# Tuning a minibinder against a GIY-YIG protein

The target was a GIY-YIG domain-containing protein from Clostridia, possibly a single domain of it. Its binding site combined a helix face, a strand available for backbone pairing, and loops rich in aspartate.

Target sequence: MKFCRKLYVGESIRNPERVKWRLRHNAGQFSVYVIALAASPEDQLDIIHCGYLKQRCFDTEHMLVVGLASSRQEALEIVTRLVEEVVRETGDADIRGYILNTCAVERPRKGF

Starting minibinder, 76 residues: MKLVFELPNGTEQSLVFIEQEDGTYKAIIRLTESSGKIYNIPEVEPATKEEAEEIKKEYFSVILAFGNVVEKPVSN

Predicted structure:
């Protein structure tokens, strides 16, 4: 699981690094929505509750996370703000292209 | 009826539900450019009918706070 260096984090998430660590290690129970580049090339982003990630075989190794939220409403707010930003900055709704062009990937290192 | 959040350049953001064969729903945030090009942002977990209604309420709350929202008829 990889994280965008410019991660869109909901205001309700007090410790994003703890959330990222728990997601990387599939550790504990917590209520978080992940916003990631979509697994299907036909889609732009996937909105995924972390509980659903644990119950399904996702390719989390190749997943690029672009946002974190503590509720669906907050996840939808992040997505809506991101869509508005992409349209404003590029003139189209190609979110995948925008993210791949602007979002430096946080490097996974040993010790994480 | 559906609420549509209008973006710059005429792009529209809307919420779409696709009923699956097992009676669950797939919630999709759909972006439609003025050209007719469509982009999708799905919520991956399937929803029951009750969950779909909750998703709709949450979505409407979000886009109303952003403003620039219009109501349009929905074909079922």
């Amino acid at each position: 699981m990889k994280f965008c260096r410019k991660l869109y984090v909901g205001e309700s998430i007090r410790n994003p690094e703890r959330v990222k660590w728990r997601l990387r290690h599939n550790a504990g129970q917590f209520s978080v929505y992940v916003i990631a580049l979509a697994a299907s090339p036909e889609d732009q982003l996937d909105i995924i509750h972390c509980g659903y990630l644990k119950q399904r075989c996702f390719d989390t190794e190749h997943m690029l996370v672009v946002g974190l939220a503590s509720s669906r409403q907050e996840a939808l707010e992040i997505v809506t703000r991101l869509v508005e930003e992409v349209v404003r900055e590029t003139g189209d709704a190609d979110i995948r292209g925008y993210i791949l062009n602007t979002c430096a990937v946080e490097r996974p290192r040993k010790g994480f | 009826m559906k609420l549509v959040f209008e973006l710059p350049n005429g792009t529209e953001q809307s919420l779409v539900f696709i009923e699956q064969e097992d009676g669950t729903y797939k919630a999709i945030i759909r972006l439609t450019e003025s050209s007719g090009k469509i982009y999708n942002i799905p919520e991956v977990e399937p929803a029951t009918k009750e969950e779909a209604e909750e998703i709709k309420k949450e979505y409407f709350s979000v886009i109303l706070a952003f403003g620039n929202v219009v109501e349009k008829p929905v074909s079922n």

At the start, binder residues N40 to V44 ran along target residues Q44 to I47, joined by backbone hydrogen bonds. The binder's sheet and helix covered the target's helix from R72 to V87.

All structures and binding outcomes here were computed, not measured. A script chose the mutations, applying each set to the current lead, the best binder so far.

1. I55F with Y59W left predicted binding about the same. The binder's F55 kept the contact with target R72 and also reached L76, while W59, like the tyrosine before it, only grazed target L76. The starting design remained the current lead.

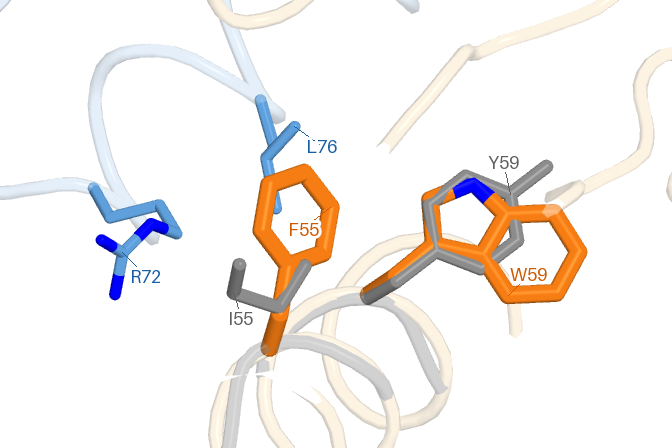
I55F and Y59W beside target R72 and L76, with old side chains gray, new ones orange and target residues blue. Dashes in these pictures mark polar contacts in a single prediction; the description keeps to bonds found in a majority of the models.

2. N40R with E43R came out level in the prediction. The binder's R40 added salt bridges to target E42 and D43, but R43 replaced a salt bridge to target R72 with a like-charge pairing. Gain and loss may have cancelled, and neither mutation was kept.

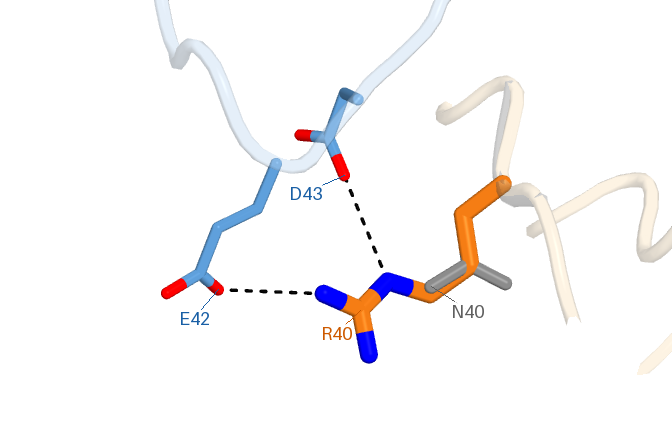
N40R with target E42 and D43.

3. The mutant carrying L7E and E43D was predicted to bind far worse. The binder's L7 had rested against target V83, E84 and V87, and E43 had paired with target R72. The mutant could not be placed reliably, so its contacts were unknown. Putting a charge against two valines and a glutamate was a plausible cause, though the shorter D43 may have contributed.

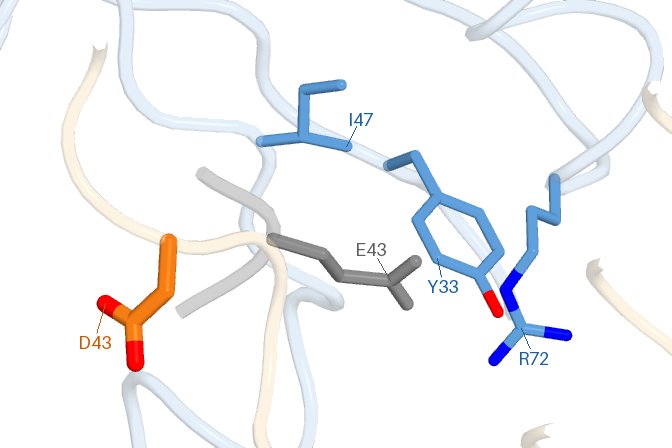
E43D, laid onto the earlier design's pose, with target Y33, I47 and R72.

4. E33R and E45S made no real difference by the score. The binder's E33 had sat near the like charge of target D92, and R33 formed a salt bridge there, while S45 still touched target Y52. The contacts did not explain why better charge matching brought nothing, and the pair was dropped.

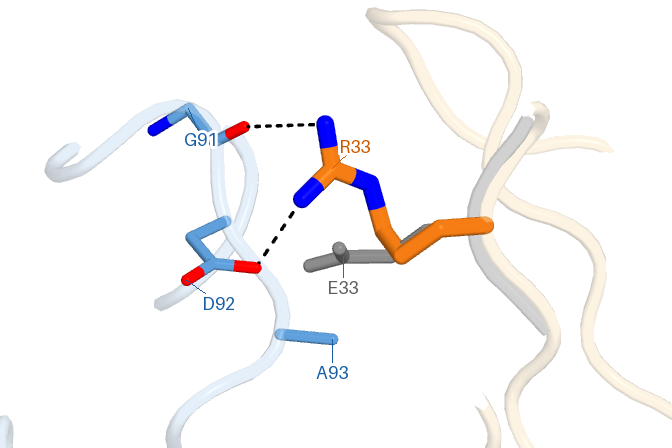
E33R with target G91, D92 and A93.

5. With E58D and F66L, the prediction again hardly moved. The binder's shorter D58 still made the salt bridge to target R72. Its L66 kept target T80 but lost E77 and R81, suggesting that the ring's wider reach was dispensable.

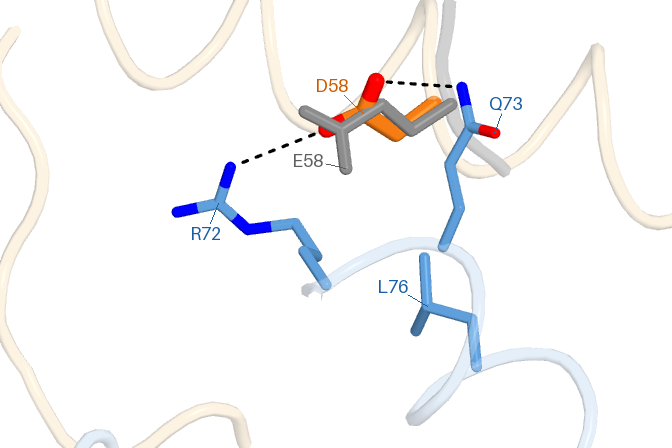
E58D with target R72, Q73 and L76.

6. T11V with Y39R came out ahead in the prediction. The binder's T11 had only brushed target A93, whereas V11 settled against target V87, a natural hydrophobic partner. Its R39 preserved the tyrosine's contacts with target Q44, A93 and D94 and added a salt bridge to D94, since arginine offers both a long stem and a charged tip. Either mutation could have helped, and both entered the current lead.

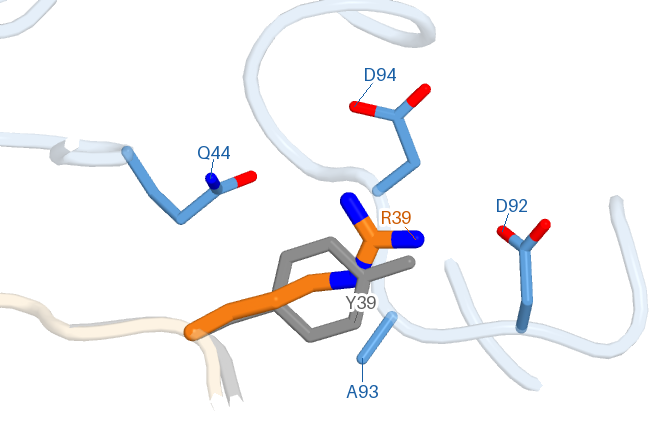
Y39R with target Q44, D92, A93 and D94.

7. I41V with E43G was inferior by the score. The binder's V41 lost target Q44, and G43 gave up target R72 and most of its contact with I47. Nearby, binder P42 lost its backbone hydrogen bond to target I47, and binder V44 and P46 left target Y52. A smaller side chain and a flexible glycine may have loosened the whole stretch.

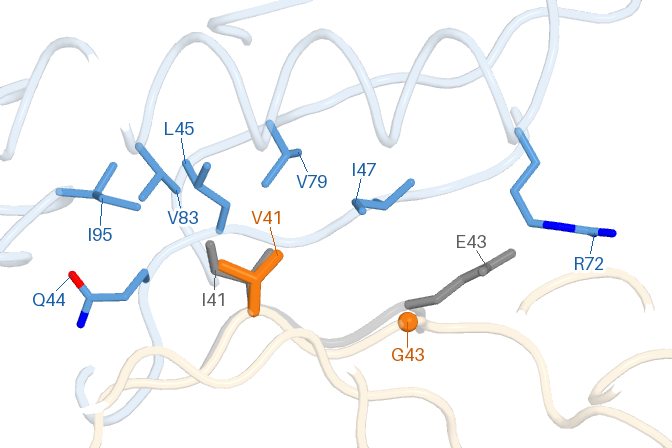
I41V and E43G with target Q44, L45, I47, R72, V79, V83 and I95.

8. F5N and I41F fell far behind in the prediction. The binder's F5 had covered target T80 and E84, but N5 scarcely reached T80. Its F41 gained target V83 and I95 while losing I47. The ring may have fitted this hydrophobic patch poorly, or the polar asparagine may have weakened the binder's sheet.

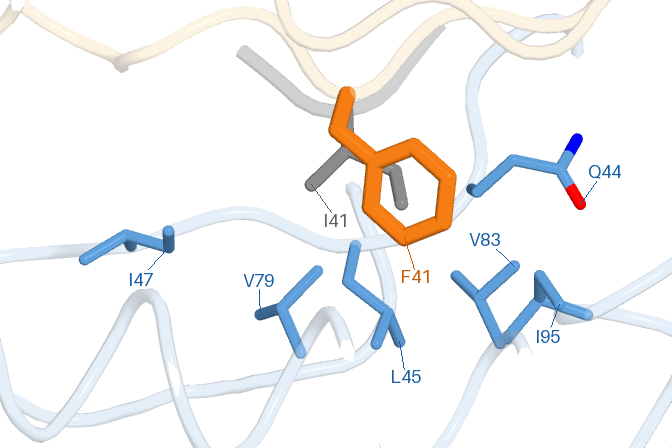
I41F with target Q44, L45, I47, V79, V83 and I95.

9. The F5L and E43L mutant was predicted to bind better. The binder's L43 lay against target I47 and R72 without the former salt bridge, while L5 made only slight contact with target T80. Leucine at 43 plausibly suited the isoleucine and the arginine's hydrocarbon stem, although its effect was not isolated. Both mutations were carried forward.

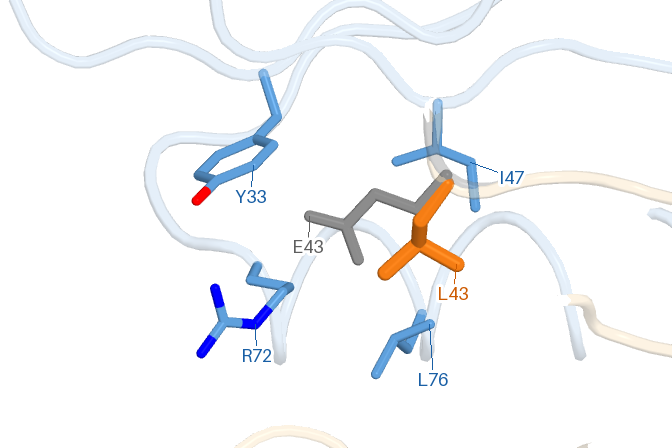
E43L with target Y33, I47, R72 and L76.

10. Q13K with N40D came out behind the current lead in the prediction. The binder's K13 retained the hydrogen bond to target T80. Its D40 kept the backbone bond to target Q44 but brought a negative charge close to target D43, making repulsion a likely contributor.

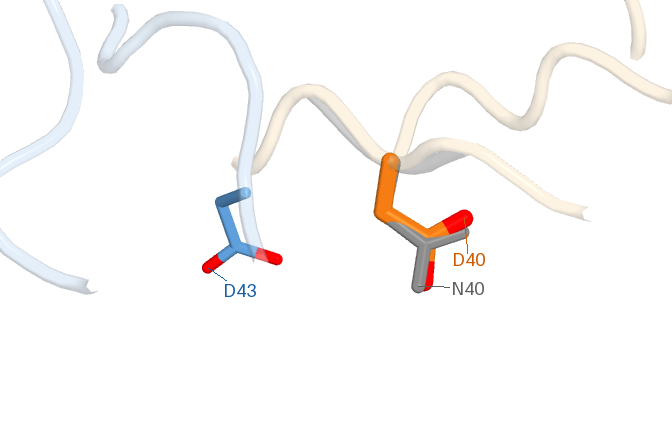
N40D with target D43.

11. N40Y and P42F tied with the current lead by the score. The binder's Y40 held the same backbone bond to target Q44. Its F42, which has the amide hydrogen that proline lacks, added a backbone bond to target L45. Losses elsewhere, including binder I29 leaving target L76, may have offset this, and the pair was set aside.

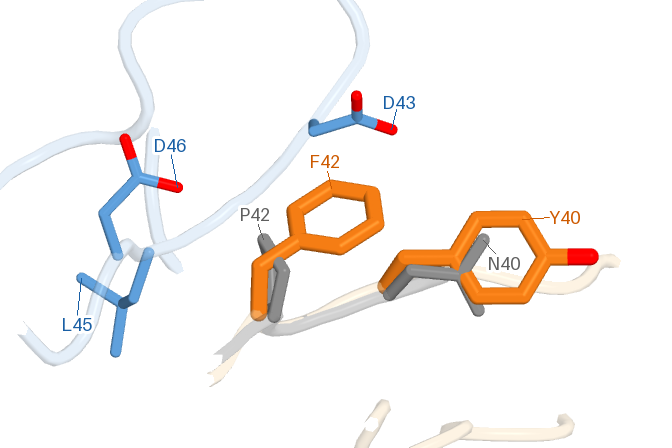
P42F and N40Y with target D43, L45 and D46.

12. Predicted binding held steady with E33Q and E58Q. The binder's Q33 turned a like-charge encounter with target D92 into a hydrogen bond, while Q58 exchanged its salt bridge to target R72 for a hydrogen bond. Removing a repulsion and an attraction may have balanced out, and the current lead stayed.

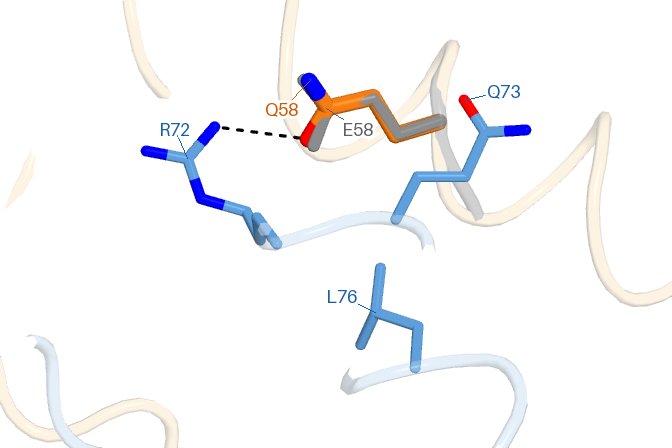
E58Q with target R72, Q73 and L76.

13. P42V with F66S was neither superior nor inferior by the score. The binder's V42 gained the backbone bond to target L45, as F42 had. Its small S66 lost target R81 and E84 and only skimmed T80, another hint that the ring was optional.

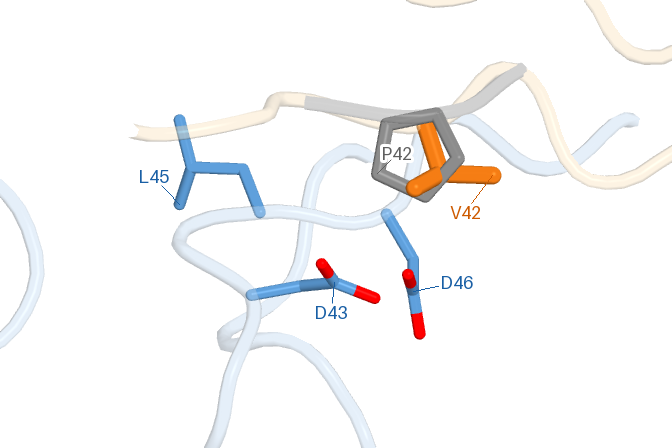
P42V with target D43, L45 and D46.

14. The I18L and F66K mutant was predicted to bind about as well as the current lead. Binder position 18 had no consistent target contact before or after. The binder's K66 lost target R81 but stayed on T80 and formed a salt bridge with E84, apparently an even trade. Neither mutation was retained.

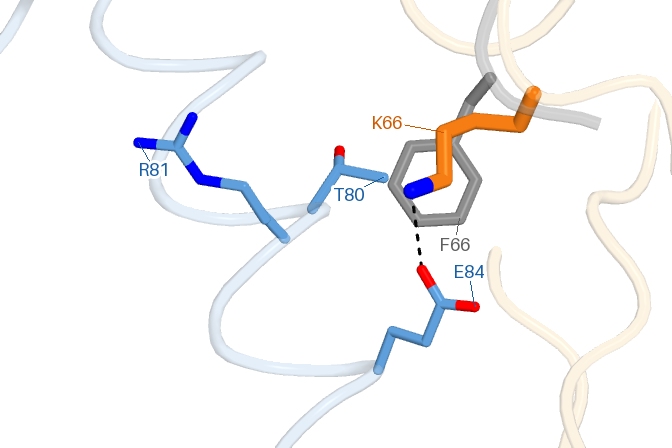
F66K with target T80, R81 and E84.

15. N9Y together with I41H was predicted to bind worse. The binder's Y9 reached target V87 but forfeited the hydrogen bond to the backbone of G91. Its H41, like F41, lost target I47 and gained V83 and I95. A polar ring among hydrophobic residues may have cost more than its new hydrogen bond to the backbone of target L45 repaid.

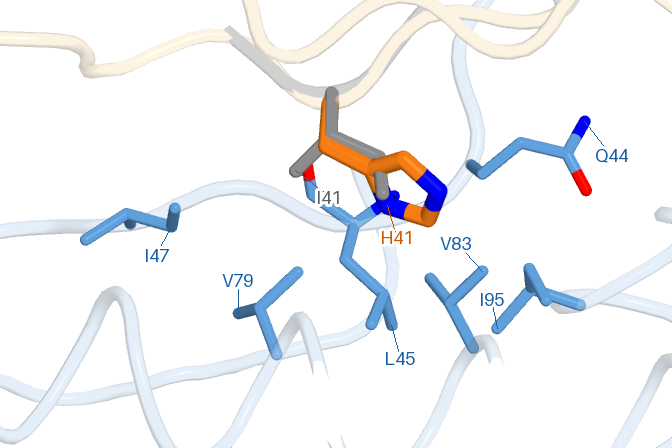
I41H with target Q44, L45, I47, V79, V83 and I95.

16. The prediction put V11F with L31Y behind the current lead. The binder's F11 spread from target V87 onto G91, D92 and A93, while Y31 kept target V83 but lost A93. Binder N9 and E33 both lost their hydrogen bonds to this loop's backbone, suggesting that the larger rings crowded them away.

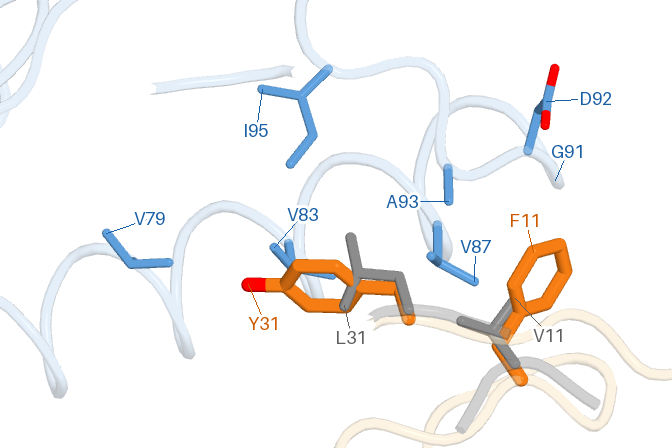
V11F and L31Y with target V79, V83, V87, G91, D92, A93 and I95.

The best design overall was mutant 9, which carried F5L, T11V, Y39R and E43L. It was predicted to bind better than the start, with a confidently modelled interface.

Final sequence: MKLVLELPNGVEQSLVFIEQEDGTYKAIIRLTESSGKIRNIPLVEPATKEEAEEIKKEYFSVILAFGNVVEKPVSN

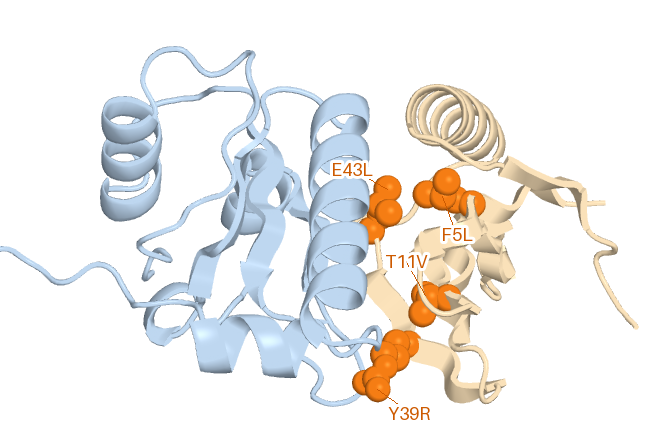
The final complex, with the target pale blue, the binder pale orange and side chains that differ from the start as orange spheres.

The predictions favored a binder that paired its backbone with the target's strand and set medium-sized aliphatic side chains around it. Binder I41 met target L45, I47 and V79, binder L43 met target I47 and R72, and binder V44 met target I48, Y52 and F58. Binder L7, V11 and L31 covered the target's helix around V83, E84 and V87. At the rim, the favored design placed a positive R39 by target D94 and a hydrogen-bonding N9 by target G91. Binder positions 33, 42, 58 and 66 tolerated several side chains.

Because mutations came in pairs, single-position lessons remained inferences. On the binder, the predictions argued against an acid at 7 or 40, asparagine at 5, a ring or a smaller residue at 41, glycine or aspartate at 43, and aromatic bulk at 9, 11 or 31.